# Nanobody edits at the interface with Rpo5

The target was DNA-directed RNA polymerase subunit Rpo5 from Candidatus Parvarchaeota.

Target sequence: MDIDIFANRLSPKYKILDSNEADSILLRFKCSRSNLPKIRMADPAVIALKANEGDILEITRASKTAGEAVYYRVVIR

Starting nanobody, numbered sequentially along the chain: QVQLVESGGGSVQAGGSLRLSCAASGVTSDDYHLGWFRQAPGKQREFVAAIDSQFGRTYYADSVKGRFTITRDNAKNTMYLQMDSLKPEDTAVYYCNAEIFLYGGEDEDYWGQGTQVTVSS

The two are predicted to dock like this:
């Protein structure tokens, strides 16, 4: 099957934040990893990205209200 | 089931103020926007303002920046649109909107019934 879950223009785009980026968003929004919504290791996007437990994912999608909606999730087992 | 109930519409003189409320229920996703759109007769529905669920980030159409303020009361799951310095051009039906972002499925939209705002000169 040739379907690439990241190739669909209407699907979310995922990015693993590096340590500086992760620290920056946690500081900017005055939160901790435990305060972020979760995404599991078994999730197809996590598997495809080869993300690890504790990584923060930046998830971008189209939004009628904001143009783009950018959300963050922390990978958990 | 997501339900959105608007209130606070009415008639006011130009330069006046109104506050709209939208009570949201049934939202189970962590990722969503609550917002307002408006539609004047014969025109397309247009974006007014929104607030996001994760960080309370606010978004405004250029036509309302500096005049309208969107806020959210987390305890009541209710959002408000404070509309100051109203102009006749703000006359429209205002709709509460929930834009729900889902993983593995299509994003969802929910709309309230609308509340009329009329600004007379």
């Amino acid at each position: 099957m040739d379907i690439d879950i990241f190739a669909n223009r209407l699907s979310p785009k995922y990015k693993i934040l590096d340590s500086n980026e992760a620290d920056s968003i946690l500081l900017r929004f005055k939160c901790s990893r435990s305060n972020l919504p979760k995404i599991r290791m078994a999730d197809p996007a996590v598997i495809a990205l080869k993300a690890n437990e504790g990584d923060i994912l930046e998830i971008t999608r189209a939004s009628k209200t904001a143009g783009e909606a950018v959300y963050y999730r922390v990978v958990i087992r | 089931q997501v339900q959105l109930v608007e209130s606070g519409g009415g008639s006011v003189q130009a330069g006046g103020s109104l506050r709209l409320s939208c009570a949201a229920s049934g939202v189970t996703s962590d990722d969503y926007h609550l917002g307002w759109f408006r539609q004047a007769p014969g025109k397309q529905r247009e974006f007014v303002a929104a607030i996001d669920s994760q960080f309370g980030r606010t978004y405004y159409a250029d036509s309302v920046k500096g005049r309208f303020t969107i806020t959210r009361d987390n305890a009541k799951n209710t959002m408000y649109l404070q509309m100051d310095s109203l102009k006749p051009e703000d006359t429209a039906v205002y709709y509460c909107n929930a834009e729900i972002f889902l993983y593995g499925g299509e994003d969802e939209d929910y709309w309230g019934q609308g509340t009329q705002v009329t600004v007379s000169s």

All structures and binding outcomes described here were computational predictions, not measurements.

## CDR1 and CDR2 along the target's V70–Y71 segment

The R57I mutant was predicted to show weaker binding than the parent sequence, here the starting nanobody. In CDR2, R57 had rested against target F29 and hydrogen-bonded to the backbone of target V70. An isoleucine side chain cannot make that bond, which may have mattered, but the mutant could not be placed reliably on the target.

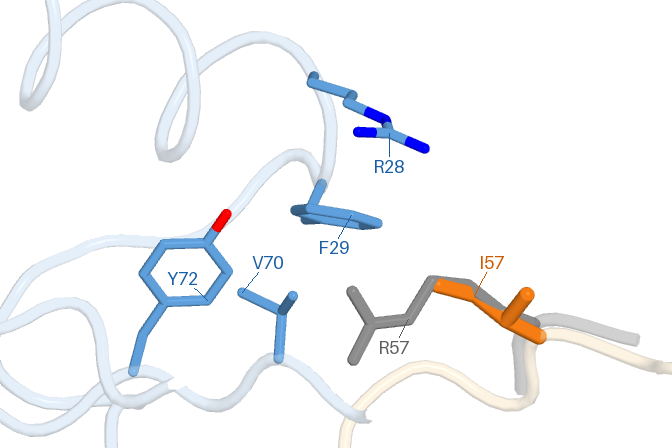
R57I near target F29, V70 and Y72, with the old side chain gray, the new one orange and target residues blue. In every panel, a dashed line is a polar contact in that particular model; the text goes by what most predictions agree on, which may be fewer bonds.

The binder with Y32F matched the parent sequence in predicted binding. This CDR1 position bonded to target Y71 through its backbone both before and after, so the hydroxyl appeared dispensable. Binder H33 lost its contact with target A69, and the edit was not kept.

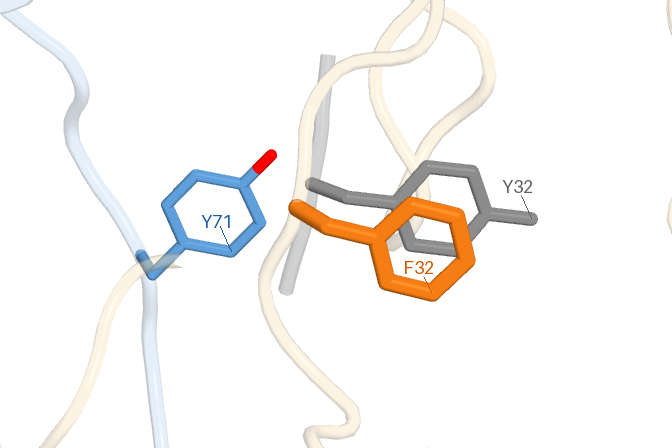
Y32F beside target Y71.

For the D30W/Y32V mutant, computed binding strength seemed lower than for the parent sequence. In CDR1, D30 had lain against target P37, next to the backbone bond from Y32 to target Y71. No dependable pose emerged, leaving it unclear whether the added bulk at 30 or the lost ring at 32 was responsible.

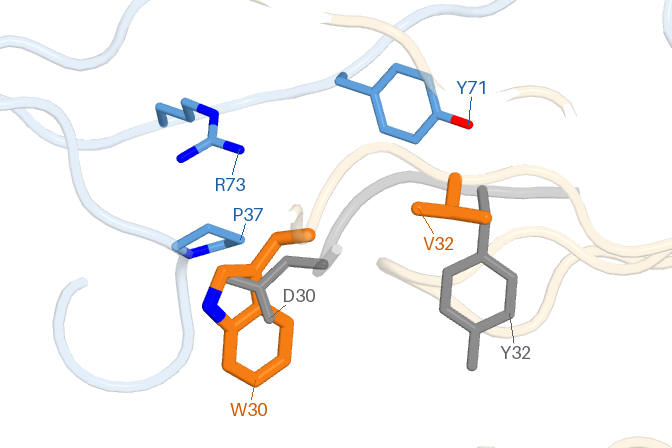
D30W/Y32V near target P37, Y71 and R73.

## The surface around target S63

Grafting F101M onto the parent sequence loosened its predicted grip on the target. The CDR3 phenylalanine had packed against target R61, S63, A69 and Y71. The mutant's placement was uncertain, but a flexible methionine plausibly covered this surface less well than a flat ring.

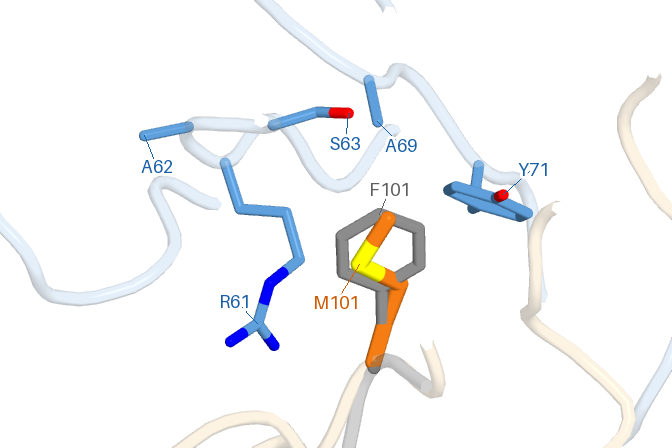
F101M among target R61, S63, A69 and Y71.

The H33Q/E99Y mutant was expected to bind more weakly than the parent sequence. H33 in CDR1 had hydrogen-bonded to target S63, T65 and Y71, and E99 in CDR3 to target S63, T65 and the K64 backbone. Replacing both probably disrupted this shared polar network, although no reliable pose showed how.

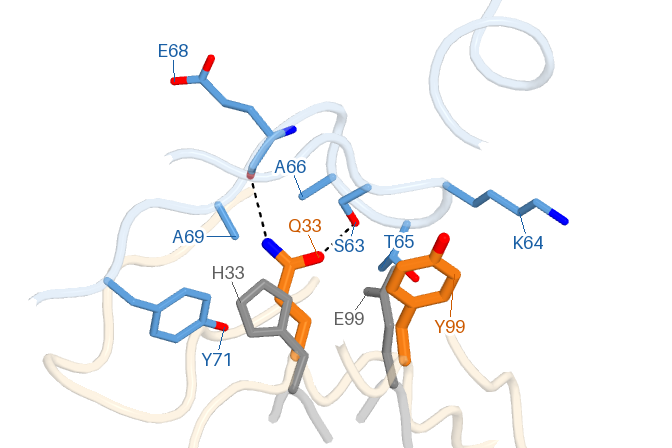
H33Q/E99Y around target S63, K64, T65 and Y71.

## Contacts with target Y71, Y72 and their neighbours

The binder with F55L underperformed the parent sequence in the predictions. F55 in CDR2 had sat against the rings of target F29 and Y72. Leucine is also hydrophobic but may have offered too little surface there; its own contacts could not be established.

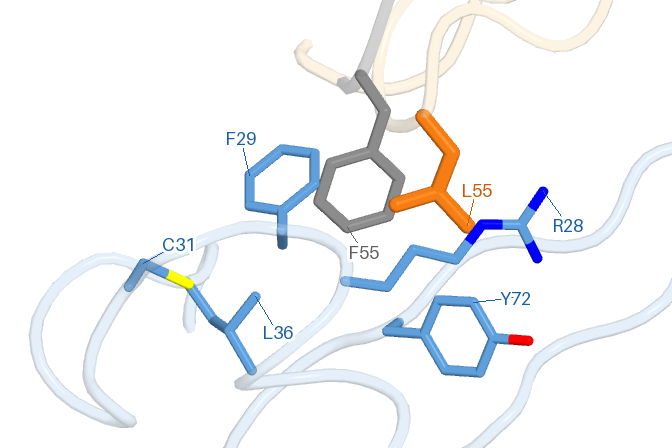
F55L near target F29, C31, L36 and Y72.

For D31I/D52F/Q54I, modelled binding strength appeared lower than for the parent sequence. All three binder residues had met target Y71, D52 only marginally. D31 had also formed a salt bridge with target R73, and Q54 a hydrogen bond to the target Y72 backbone. Hydrophobic side chains could supply neither bond, but without a trustworthy pose no single edit could be blamed.

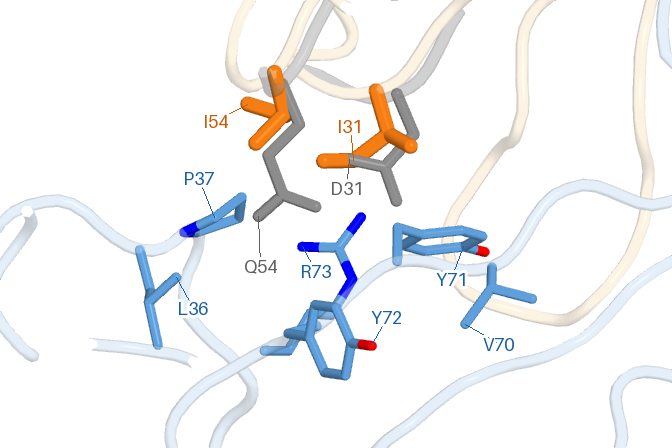
D31I and Q54I near target P37, Y71, Y72 and R73.

Introducing D31R alone weakened the predicted hold of the parent sequence. It put a positive charge where the aspartate had paired with target R73. Repulsion was a reasonable explanation, though the mutant's position remained unresolved.

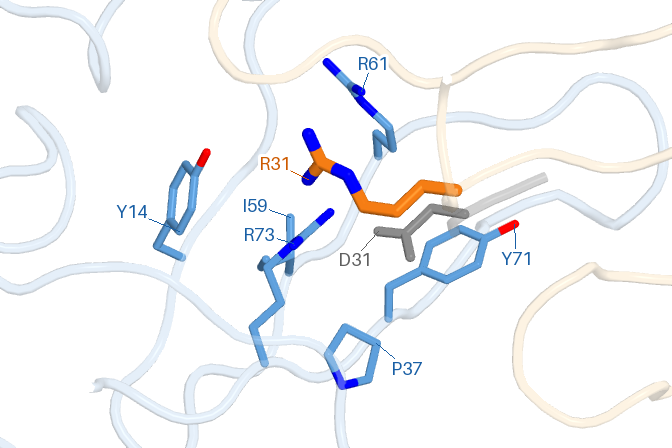
D31R near target R61, Y71 and R73.

The F101G mutant was predicted to show weaker binding than the parent sequence. Glycine removed the ring that had covered target R61, S63, A69 and Y71, and added flexibility to CDR3. As with methionine, no convincing pose was found, consistent with a need for the ring's packing.

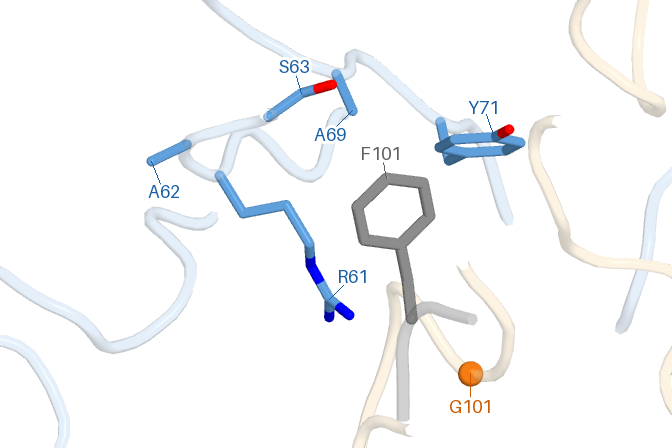
F101G, laid onto the earlier design's pose, beside target R61, S63, A69 and Y71.

## The three CDRs across the target strands

The binder with D31W/R57I/L102N was predicted to outbind the parent sequence, and replaced it. Where D31 had contacted target Y71 and R73, W31 spread over target P12, I59, T60, R61, A69, V70 and Y71. Binder D30 left target P37, took over the salt bridge to R73 and hydrogen-bonded to Y71. Binder Y32 lost its bond to target Y71, and H33 its bond to target S63.

I57 retained only the contact with target F29, while N102 preserved the backbone bond from CDR3 to target R61. Because R57I alone had been unfavorable, the broad tryptophan ring was the likeliest source of the gain, although it was never tested by itself.

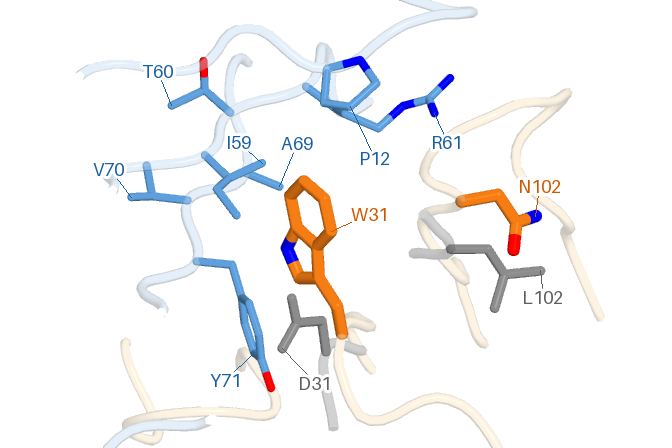
D31W and L102N near target I59, T60, R61, A69, V70 and Y71.

For D52Y/Y59W/D109V, computed binding strength seemed far lower than for the new parent sequence. In CDR2, D52 had grazed target V70 and Y59 had leaned on target A66, while D109 in CDR3 had paired with target K64. Crowding by larger rings or loss of the salt bridge could have contributed, but no credible pose was available to distinguish them.

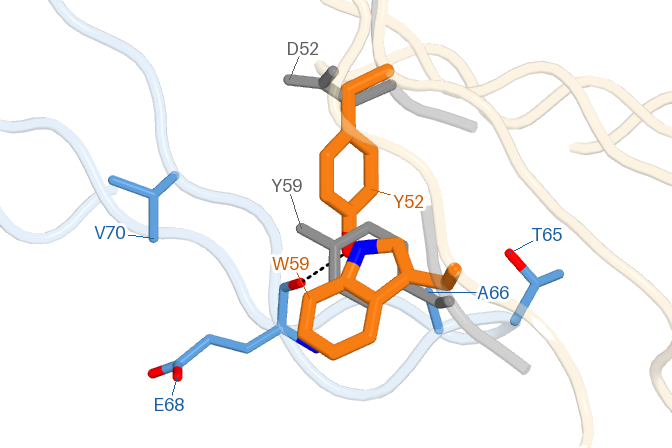
D52Y and Y59W near target T65, A66, E68 and V70.

Grafting W31D/I57R/E99D onto the parent sequence greatly loosened its predicted grip, leaving no reliable pose. Two edits restored starting residues, giving up the extensive W31 packing. The third shortened the carboxylate side chain that had reached target S63, T65 and the K64 backbone. Both the lost packing and the shorter reach may have counted.

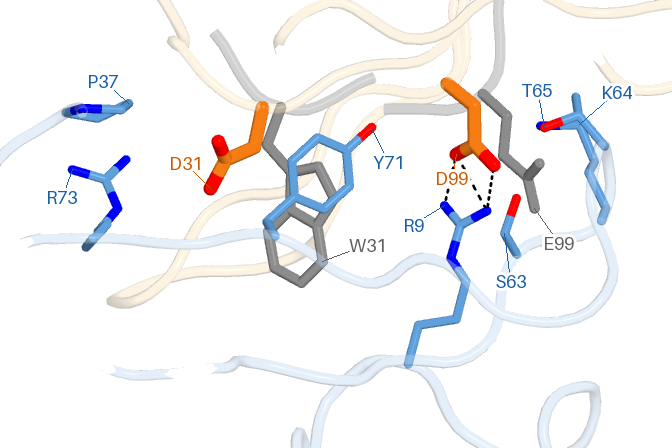
W31D and E99D near target S63, K64, T65, Y71 and R73.

The D30Y/N97L/F101Y mutant was expected to bind more weakly than the parent sequence. In CDR3, L97 packed against target K64, which N97 had only brushed, and Y101 kept the ring contacts while adding a hydrogen bond to target S63. However, Y30 retained only its backbone bond to target Y71. Its salt bridge to target R73 disappeared, as did a bond from binder Y103 to R73, and these losses may have outweighed the gains.

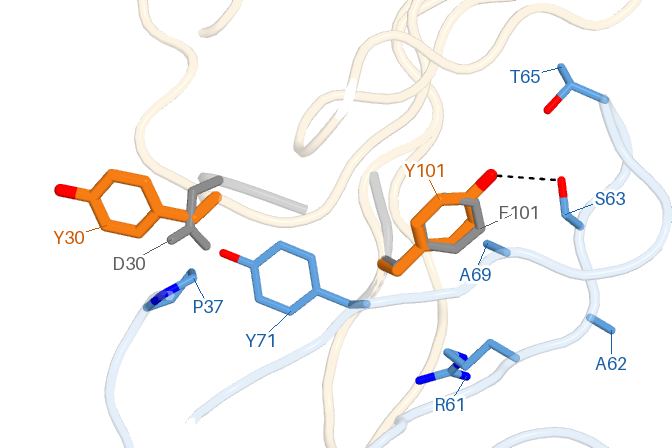
F101Y and D30Y near target P37, R61, S63, A69 and Y71.

The binder with F55I/N102D fell short of the parent sequence in predicted binding. I55 still met target F29 and Y72 but no longer C31, and D102 kept the backbone bond to target R61. Binder D30 lost its salt bridge and W31 some packing, while F47 and Y59 gained contacts with target A66 and E68, respectively. Together with F55L, this suggested a preference for a ring at 55, though N102D may also have contributed.

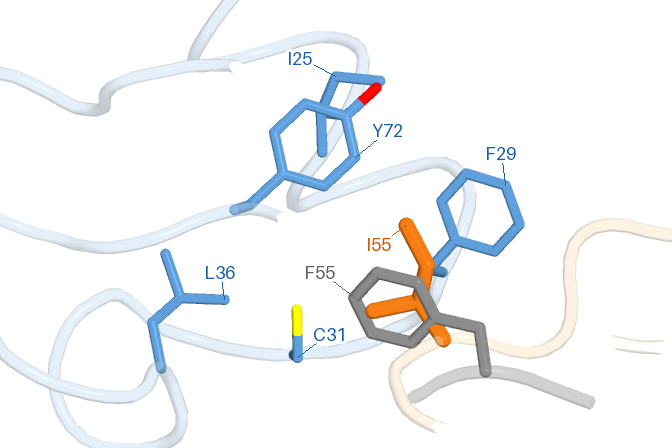
F55I near target F29, C31, L36 and Y72.

## CDR3 at target R61, and the CDR2 contacts

For D107T, modelled binding strength appeared higher than for the parent sequence, and the edit was carried forward. The aspartate had packed against target R61 and formed a salt bridge with it, whereas threonine made a hydrogen bond. Binder E99 also lost packing against target K64. A neutral polar group evidently sufficed at 107, but the contacts did not explain why it did better.

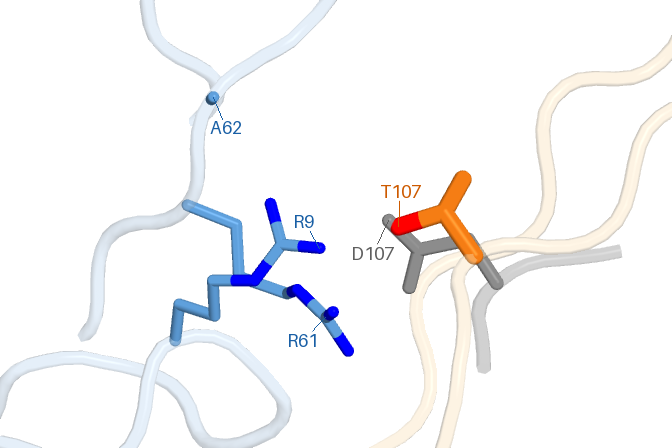
D107T beside target R9, R61 and A62.

Adding A50L/G105N/T107V to the parent sequence sharply weakened its predicted hold. L50 in CDR2 reached target A66 as well as T65. N105 kept the glycine's backbone bond to target R61 and added a hydrogen bond to target S11, while V107 merely packed against R61. Binder H33 lost its bond to target T65, and F37 and W31 lost contact with target K64 and P12, respectively. The larger side chains may have displaced neighbouring contacts, but their effects were not separated.

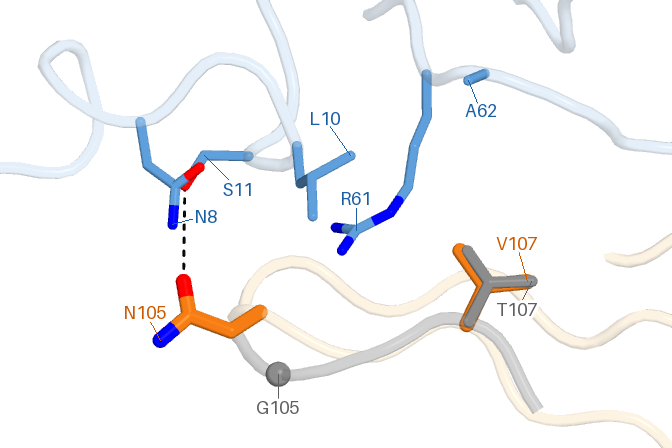
G105N and T107V near target L10, S11, R61 and A62.

The Y59K/T107I mutant was predicted to show weaker binding than the parent sequence. K59 kept the contact with target A66 and added a bond to its backbone, and binder H33 and E99 gained bonds to target S63 and the T65 backbone. I107, like valine, traded the hydrogen bond to target R61 for packing. That exchange or the missing ring at 59 may have offset the new bonds.

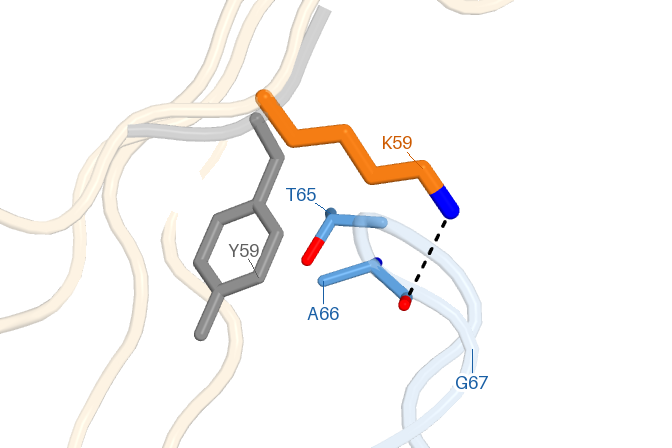
Y59K near target T65, A66 and G67.

The binder with Q54K/E106A was predicted to outbind the parent sequence, and both edits were kept. Q54 had bonded to the target Y72 backbone; K54 instead reached the N35 backbone and packed against P37 and Y71. In CDR3, E106 had rested on target L10, whereas A106 only skimmed R61. Binder F55 gave up target C31 but gained L36, P37 and Y71, while W31 and Y103 lost target P12 and I59, respectively. The wider CDR2 contact offered a plausible explanation, though neither edit was isolated.

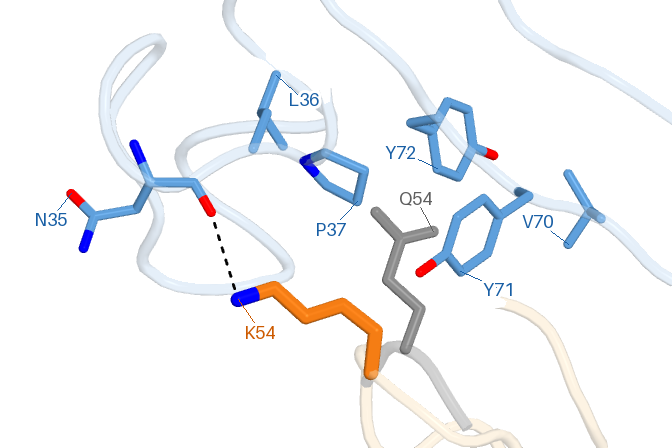
Q54K near target N35, P37, Y71 and Y72.

## What the predictions favor against Rpo5

The best design overall carried D31W/Q54K/R57I/L102N/E106A/D107T. Its predicted binding was far better than that of the starting nanobody, and its interface was modelled with confidence.

Final sequence: QVQLVESGGGSVQAGGSLRLSCAASGVTSDWYHLGWFRQAPGKQREFVAAIDSKFGITYYADSVKGRFTITRDNAKNTMYLQMDSLKPEDTAVYYCNAEIFNYGGATEDYWGQGTQVTVSS

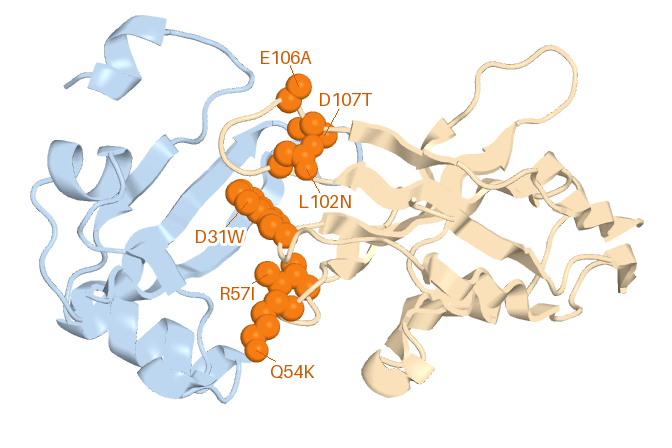
The final complex, with the target pale blue, the binder pale orange and side chains that differ from the start as orange spheres.

The predictions favored aromatic side chains at three binder positions: W31 across target I59–R61 and A69–Y71, F55 among target F29, L36, P37, Y71 and Y72, and F101 over target R61, S63 and A69. Beside F55, a long polar K54 reached the target N35 backbone.

The target's S63–A66 loop appeared to want polar partners, binder H33 and E99, supported by packing from F37, F47, a small A50 and Y59. Acidic binder residues D30 and D109 paired with target R73 and K64. At target R61, the binder used backbone bonds from positions 102 and 105, and threonine at 107 was preferred to aspartate.

The predictions argued against non-aromatic residues at binder positions 55 and 101, arginine at 31, and isoleucine at 57 without its accompanying edits. With less certainty, because the edits came in groups, they also disfavored replacing D30, H33, E99 or D109, adding bulk at 50 or 52, and placing a purely hydrophobic side chain at 107.